Q: What are the two starting sequences? Here is the target, an acyl carrier protein from Nocardiopsaceae: MSQSTADQIDDVRNWILARNPERESLDNSEDLVENRLVDSLSFVEFIFTIEQASGKEIPMDDLNLDDLRTLGSIEKAYFTDSRRS
And here is the starting binder, a nanobody: QVQLQESGGGLVQAGGSLRLSCAASGIDLSADYVAWYRQTPGKQRERIAIIFLDGAAYYVDSVKGRFTISRDDAKNTMYLQMNSLIPEDTAVYYCNLARFEDLKIHQFWGRGTQVTVSS

Backbone model:
């Protein structure tokens, strides 16, 4: 049984929830930017949290904000092996 | 204009210590994060220490317990205290500052300072 990407994303979910104590849960489809769940003062730390959870370095100068809008898009962009060819 | 200037590098014997400084102008160190990187010839630049606005600091395993990142916002200066140096620490050390602004991360880099640790 391979570990699902949902289990790997939990570190990111928990980091977001810790910064939003009024919330009990965070759905993978919720817009993190529109709902102000990650603010500008902690945005670079948010990126670092994704790096640590995924094991992938995220180039700061090649950042696609559309990939960062939901836990679902983050999972697809950084936690899924993108093997193809 | 934003400038970062490293200082404090040089030649030191194994087991010794160095304190690197990075003075910032044209931007406050109250940016989203400040970090130290190092690079040896033929290898990619490695992020070795980070400190965020909330005071959280992280280190790669190879320097944890030996290196300490800090910041002095009144002097607009970041520091890296390097203790128990070993020859494998020989590298060019770069300071890095990043700020999230206008939906982009803006990065600034120093020119680097050489640290050479002799055996």
């Amino acid at each position: 049984m391979s570990q699902s990407t949902a289990d790997q994303i939990d570190d990111v979910r928990n980091w977001i929830l810790a910064r939003n104590p009024e919330r009990e849960s965070l759905d993978n489809s919720e817009d993190l930017v529109e709902n102000r769940l990650v603010d500008s003062l902690s945005f670079v730390e948010f990126i670092f949290t994704i790096e640590q959870a995924s094991g992938k370095e995220i180039p700061m100068d090649d950042l696609n904000l559309d990939d960062l809008r939901t836990l679902g898009s983050i999972e697809k962009a950084y936690f899924t092996d993108s093997r193809r060819s | 204009q934003v400038q970062l200037q490293e200082s404090g590098g040089g030649l030191v014997q194994a087991g010794g210590s160095l304190r690197l400084s990075c003075a910032a102008s044209g931007i406050d160190l109250s940016a989203d994060y400040v970090a130290w990187y190092r690079q040896t010839p033929g290898k990619q630049r490695e992020r070795i220490a980070i400190i965020f606005l909330d005071g959280a600091a992280y280190y790669v395993d190879s320097v944890k317990g030996r290196f300490t990142i800090s910041r002095d916002d009144a002097k607009n200066t970041m520091y890296l205290q390097m203790n128990s140096l070993i020859p494998e620490d020989t590298a060019v050390y770069y300071c890095n500052l990043a700020r999230f602004e206008d939906l982009k991360i803006h990065q600034f880099w120093g020119r680097g300072t050489q640290v050479t640790v002799s055996s």
Which part of the target does the binder sit on?

A: Mostly a helical face of the target, where Val44, Phe48, Phe43 and Leu41 offer a greasy surface beside the acids Glu45 and Glu51. Met60, Asp61 and Leu63 add a loop edge, with Leu65 close by. On the binder, Tyr33 (CDR1) meets Val44; Ile50, Phe52 and Tyr58 (CDR2) cover Phe48; Phe100, Leu103 and Ile105 (CDR3) reach Phe43, Leu65 and the loop. Arg47, in the framework, pairs with Glu51. Binder numbers simply count along the chain. Structures and outcomes alike are computed, not measured: each verdict is a prediction taken from a model's own rating of the interface.

Q: True or false: leucine in place of both Phe52 and Tyr58 would boost the binder's affinity for the target.

A: False; predicted affinity goes down, and the starting design stays the running best. Both CDR2 aromatics lie on the target's Phe48, and Phe52 also touches Glu45. The model can't place this variant with confidence, so its new contacts are unknown. Losing two aromatic rings beside Phe48 may be the cost, though the substitutions aren't separated.

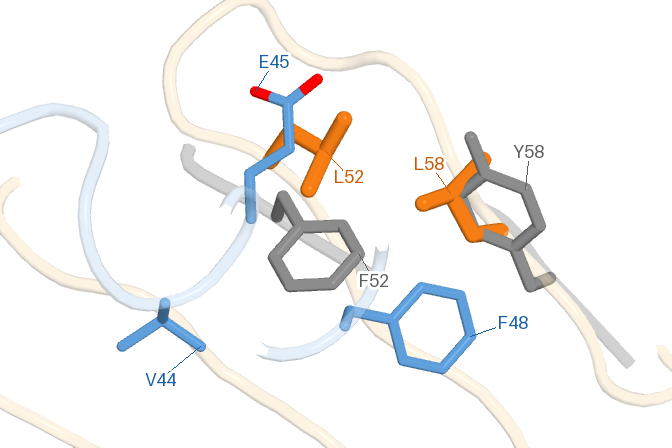
The binder's Phe52 and Tyr58 (gray) and their leucine replacements (orange) near the target's Val44, Glu45 and Phe48 (blue). Throughout, dashed lines are the polar contacts of just the one model drawn; the text counts only contacts that most of the models share.

Q: Indicate whether valine in place of Ala31 raises, lowers, or preserves binding to the target.

A: Raises it, by prediction, and this variant becomes the running best. Residue 31 is in CDR1 and has no steady target contact with either side chain. Nearby, Tyr33 now also reaches the target's Met60. Since this is a lone substitution, the gain belongs to it; an indirect effect through the loop is a plausible inference.

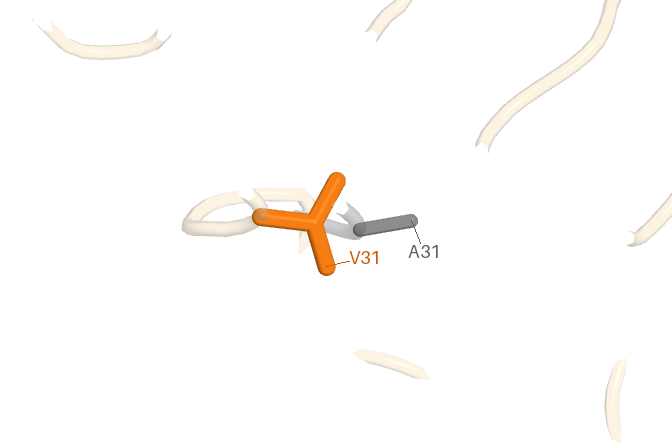
Valine in place of the binder's Ala31, with no target residue close enough to be drawn.

Q: Does binding survive aspartate in place of Tyr33, histidine in place of Tyr58 and leucine in place of Ala98 intact?

A: Yes, and it is predicted to improve, so all three are carried forward. In CDR1, Asp33 still meets the target's Val44 but gives up Met60. In CDR2, His58 stays against Phe48 and adds a hydrogen bond to Gln52. In CDR3, Leu98 rests firmly on Val44, which Ala98 only grazed, and the binder's Leu53 now touches Leu41. Histidine may suit its spot by being both aromatic and polar, but the credit is shared.

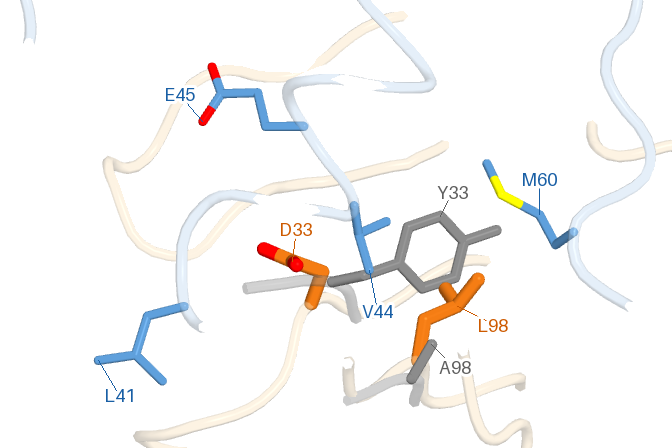
Aspartate in place of the binder's Tyr33 and leucine in place of Ala98, near the target's Leu41, Val44, Glu45 and Met60.

Q: Suppose valine in place of Leu98 and glycine in place of Leu103 were introduced into the binder. What would happen to its binding?

A: It would probably weaken, so the running best stands. Both positions are in CDR3. Val98 actually gains contacts, adding the target's Phe43 and Met60 to Val44, while Gly103 all but loses Leu65. The whole pose shifts: Asp33 hydrogen-bonds to Ser42 and the backbone of Glu45, yet its negative charge now lies close to Glu45's own. That repulsion may contribute, as may the contacts Arg47, Phe52 and Leu53 give up.

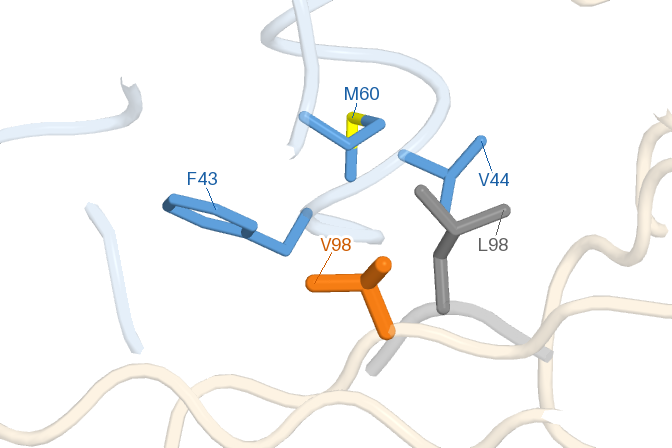
Valine in place of the binder's Leu98, the old binder laid onto the new pose, with the target's Phe43, Val44 and Met60.

Q: Tell me whether valine in place of Asp33 and lysine in place of Gln107 leaves the binder binding the target better or worse than the running best.

A: Worse, by prediction; neither is kept. Val33, in CDR1, still covers the target's Val44, just as Asp33 does. In CDR3, Gln107 has only a faint touch on Met60 and Asp61, and Lys107 has no steady contact. These small differences don't explain the loss.

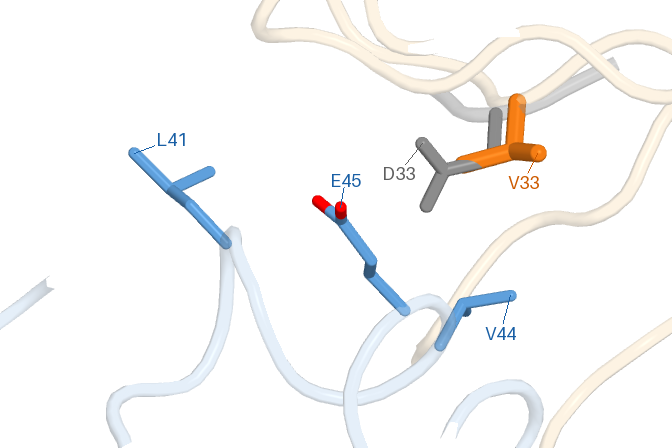
Valine in place of the binder's Asp33, near the target's Leu41, Val44 and Glu45.

Q: True or false: leucine in place of Ile50, tyrosine in place of Phe52 and arginine in place of Phe100 would boost the binder's affinity for the target.

A: False; predicted affinity drops sharply, and the running best is unchanged. In CDR2, Ile50 lies on the target's Phe48, and Phe52 spans Val44, Glu45 and Phe48. In CDR3, Phe100 covers Ser40 and Phe43. No trustworthy pose emerges for the variant. Arginine's charge is a poor match for the greasy surface around Phe43, a likely contributor, though the three changes came together.

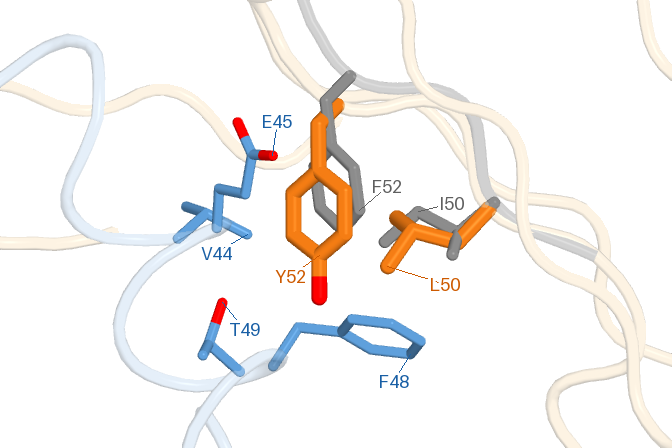
Tyrosine in place of the binder's Phe52 and leucine in place of Ile50, laid onto the earlier design's pose, with the target's Val44, Glu45, Phe48 and Thr49.

Q: Indicate whether serine in place of Asp33, serine in place of Ala56 and tyrosine in place of His58 raises, lowers, or preserves binding to the target.

A: Lowers it, by prediction, so the running best keeps its place. Ser33 still touches the target's Val44, and Ser56 grazes Glu45 much as Ala56 does. The clearest change is also in CDR2: Tyr58 stays against Phe48 and Gln52 but lacks His58's hydrogen bond to Gln52. That lost bond may matter, though it can't be isolated here.

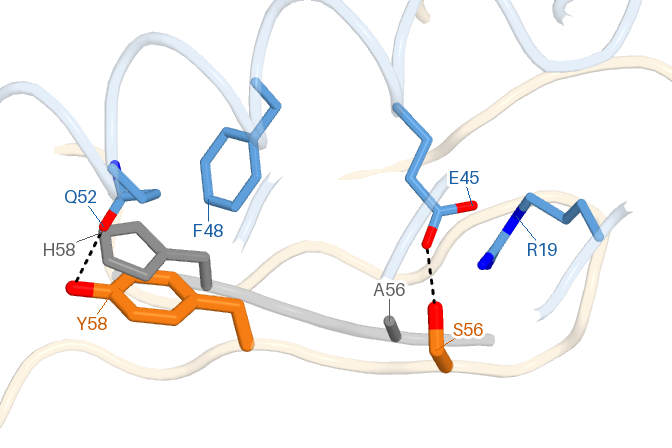
Tyrosine in place of the binder's His58 and serine in place of Ala56, near the target's Arg19, Glu45, Phe48 and Gln52.

Q: Does binding survive isoleucine in place of Phe100 and aspartate in place of Ile105 intact?

A: No, it is predicted to weaken severely, and the running best stays. These CDR3 residues are both in greasy surroundings: Phe100 against the target's Ser40 and Phe43, Ile105 against Val44, Met60 and Leu63. The variant has no reliable pose. An acid facing that oily trio is a probable cause, with the loss of Phe100's ring possibly adding to it.

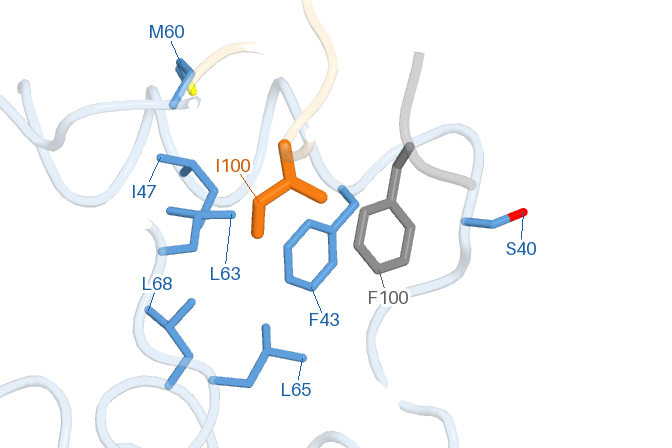
Isoleucine in place of the binder's Phe100, laid onto the earlier design's pose, with the target's Ser40, Phe43, Met60, Leu63 and Leu65 among its neighbors.

Q: Suppose leucine in place of Phe52, glycine in place of Asp54 and valine in place of Ile105 were introduced into the binder. What would happen to its binding?

A: It would likely weaken a great deal; nothing is carried forward. Phe52 and Asp54 are in CDR2, Ile105 in CDR3. Asp54 forms a salt bridge with the target's Arg19 but also sits near Glu45, a like charge. The modelled position of the variant is too uncertain to read. Trimming two greasy side chains at once may leave the surface less well covered.

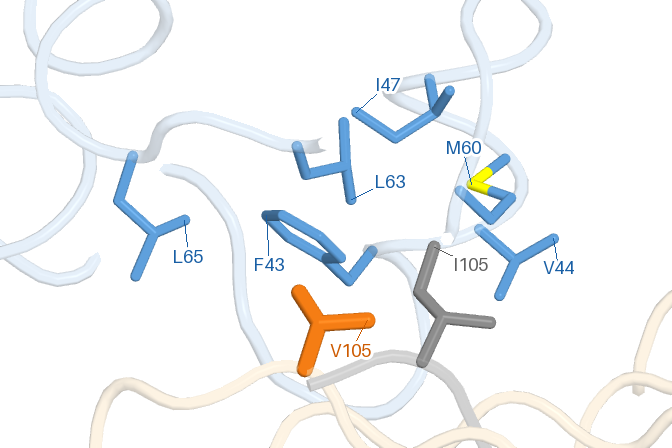
Valine in place of the binder's Ile105, near the target's Phe43, Val44, Met60, Leu63 and Leu65.

Q: Tell me whether serine in place of Ala56 leaves the binder binding the target better or worse than the running best.

A: Neither; predicted binding looks about equal, and the running best retains Ala56. This CDR2 alanine only brushes the target's Glu45, whereas Ser56 hydrogen-bonds to it. The new bond brings no visible gain, perhaps because the polar groups give up water to form it.

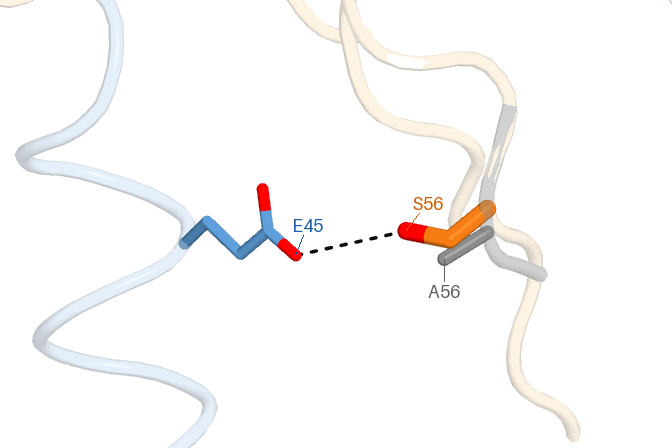
Serine in place of the binder's Ala56, near the target's Glu45.

Q: True or false: proline in place of Asp33 and valine in place of Leu98 would boost the binder's affinity for the target.

A: False; predicted affinity goes down, and the running best holds. Pro33 and Val98 both still touch the target's Val44. Elsewhere, Gln107 gains a hydrogen bond to Asp61, but Asp54 loses its salt bridge with Arg19 and Ile105 lets go of Val44. The weaker hold of Ile105 is one possible reason; the pair can't be untangled.

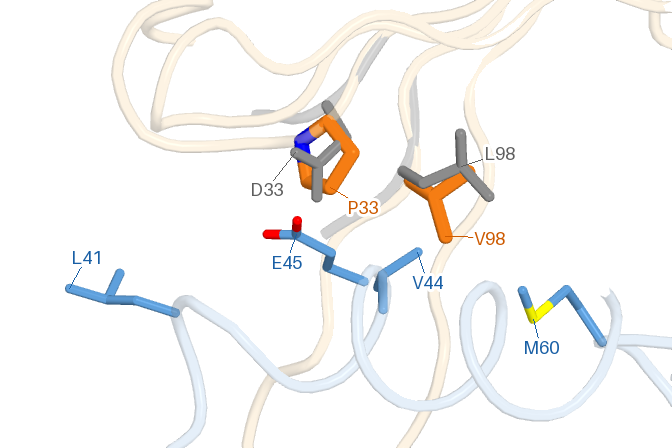
Proline in place of the binder's Asp33 and valine in place of Leu98, near the target's Leu41, Val44, Glu45 and Met60.

Q: Indicate whether serine in place of Asp54 and serine in place of Leu103 raises, lowers, or preserves binding to the target.

A: Raises it, by prediction, and both serines join the running best. In CDR2, Ser54 gives up the salt bridge with the target's Arg19 but hydrogen-bonds to Glu45, which Asp54's charge would repel. In CDR3, Ser103 keeps only a trace of Leu103's contact with Leu65. Relief from that repulsion may account for some of the gain, though the two changes aren't separated.

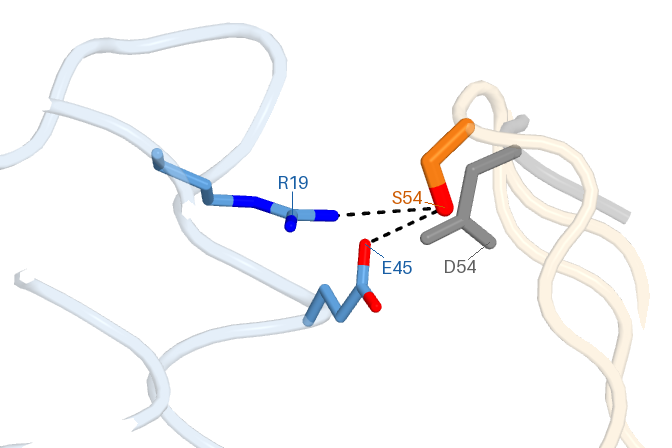
Serine in place of the binder's Asp54, near the target's Arg19 and Glu45.

Q: Does binding survive threonine in place of Asp33, leucine in place of Phe100 and valine in place of Ile105 intact?

A: No, it is predicted to weaken, so the running best remains. Yet the contacts look well kept: Thr33 on the target's Val44, Leu100 on Ser40 and Phe43, and Val105 on Val44, Met60 and Leu63, with Phe43 added. Leucine's lack of an aromatic ring may count against it, but the contacts alone don't settle the matter.

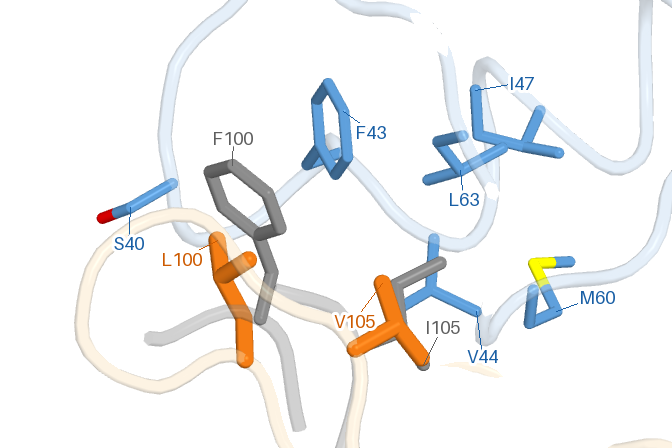
Valine in place of the binder's Ile105 and leucine in place of Phe100, near the target's Ser40, Phe43, Val44, Met60 and Leu63.

Q: Suppose phenylalanine in place of Asp32, valine in place of Leu53 and isoleucine in place of Ala57 were introduced into the binder. What would happen to its binding?

A: It would likely improve, and all three enter the running best. Neither residue 32 in CDR1 nor residue 57 in CDR2 has a steady target contact, before or after. Val53, in CDR2, merely grazes the target's Leu41, where Leu53 sat more firmly. The contacts therefore don't explain the gain.

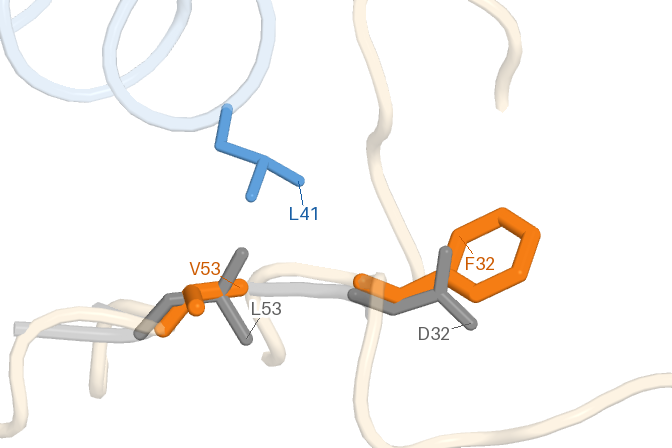
Valine in place of the binder's Leu53 and phenylalanine in place of Asp32, near the target's Leu41.

Q: Tell me whether arginine in place of Ser54 and aspartate in place of Phe100 leaves the binder binding the target better or worse than the running best.

A: Much worse, by prediction; neither is adopted. Arg54 trades the hydrogen bond to the target's Glu45 for a salt bridge with Asp39 and a contact with Leu41. In CDR3, Asp100 hydrogen-bonds to Ser40 and still touches Phe43, but loses Leu65. A charged side chain in place of an aromatic one on this greasy patch is the likelier culprit, even with the new polar contacts.

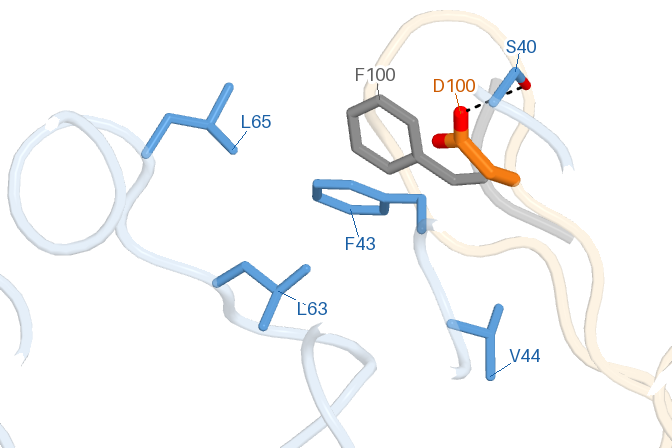
Aspartate in place of the binder's Phe100, near the target's Ser40, Phe43, Val44, Leu63 and Leu65.

Q: True or false: isoleucine in place of Asp33, arginine in place of His58 and proline in place of Ile105 would boost the binder's affinity for the target.

A: False; predicted affinity falls steeply, and the running best is untouched. His58 has its place on the target's Phe48 and its bond to Gln52, while Ile105 covers Val44, Met60 and Leu63. The variant's pose is too doubtful to show what replaces them. Arginine lacks histidine's aromatic ring, which may hurt at Phe48, but the blame can't be divided.

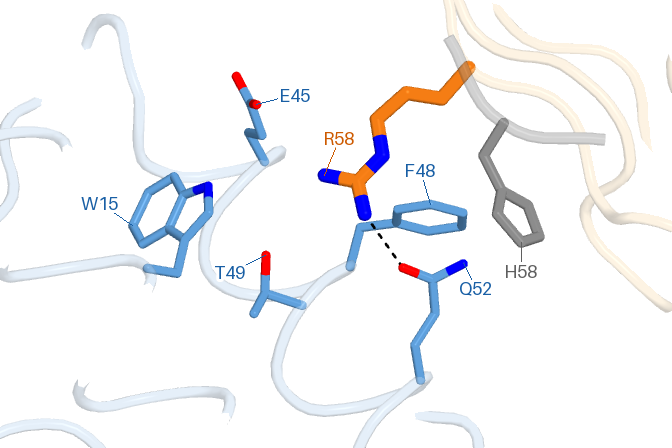
Arginine in place of the binder's His58, near the target's Trp15, Glu45, Phe48, Thr49 and Gln52.

Q: Indicate whether leucine in place of Asp33, leucine in place of Phe52 and histidine in place of Phe100 raises, lowers, or preserves binding to the target.

A: Lowers it substantially, by prediction, and the running best stays put. Phe52 bridges the target's Val44, Glu45 and Phe48, and Phe100 covers Ser40, Phe43 and Leu65. Again the model settles on no dependable pose. Histidine is more polar than phenylalanine, which may suit the patch around Phe43 and Leu65 poorly.

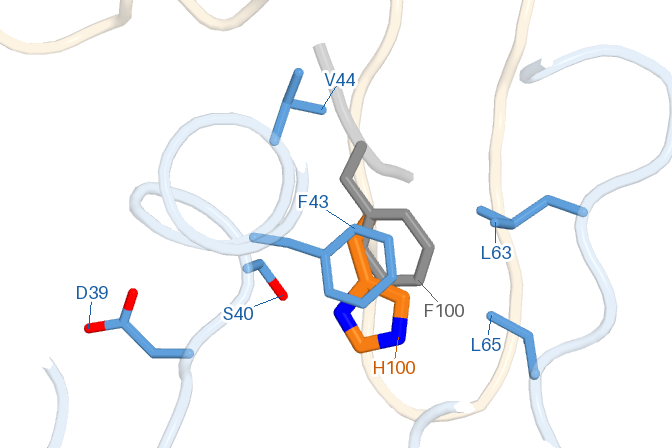
Histidine in place of the binder's Phe100, near the target's Asp39, Ser40, Phe43, Val44, Leu63 and Leu65.

Q: Which design is the overall best?

A: The one that took in phenylalanine at 32, valine at 53 and isoleucine at 57, on top of the earlier gains. It is predicted to bind far better than the start, with a confidently modelled interface. Its sequence: QVQLQESGGGLVQAGGSLRLSCAASGIDLSVFDVAWYRQTPGKQRERIAIIFVSGAIHYVDSVKGRFTISRDDAKNTMYLQMNSLIPEDTAVYYCNLLRFEDSKIHQFWGRGTQVTVSS

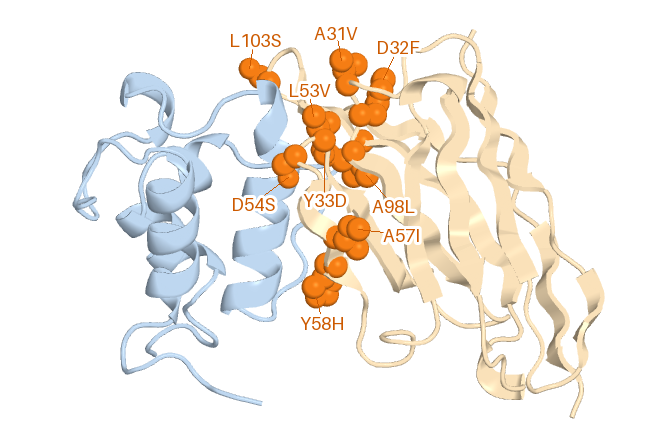
The whole final complex, target in pale blue and binder in pale orange, with the side chains that differ from the start as orange spheres.

Q: So what does this target want from a binder?

A: The predictions favor a greasy, partly aromatic core with a few well-placed polar groups. Phenylalanine at 52, over Val44 and Phe48, and at 100, over Phe43 and Leu65, looks hardest to replace: every variant changing either one fares worse, though always with other changes. Ile105, against Val44, Met60 and Leu63, follows the same pattern; valine, aspartate and proline all appear in losing variants. Ile50, on Phe48, is best left alone, on thinner evidence.

Around that core, histidine at 58 combines contact with Phe48 and a hydrogen bond to Gln52. Leucine at 98 suits Val44, and valine there appears only in weaker variants. Near Glu45, serine at 54 looks preferable to aspartate, though it arrived alongside serine at 103. Arg47 pairs with Glu51 throughout and was never varied. Aspartate at 33 is favored over six alternatives, for reasons the contacts don't reveal and always in mixed company.

What to avoid is charge on the greasy patches, and smaller or more polar stand-ins for the core aromatics. Positions away from the target deserve attention too: valine at 31 helps by itself without a steady contact. A new hydrogen bond, meanwhile, is no guarantee, as serine at 56 shows.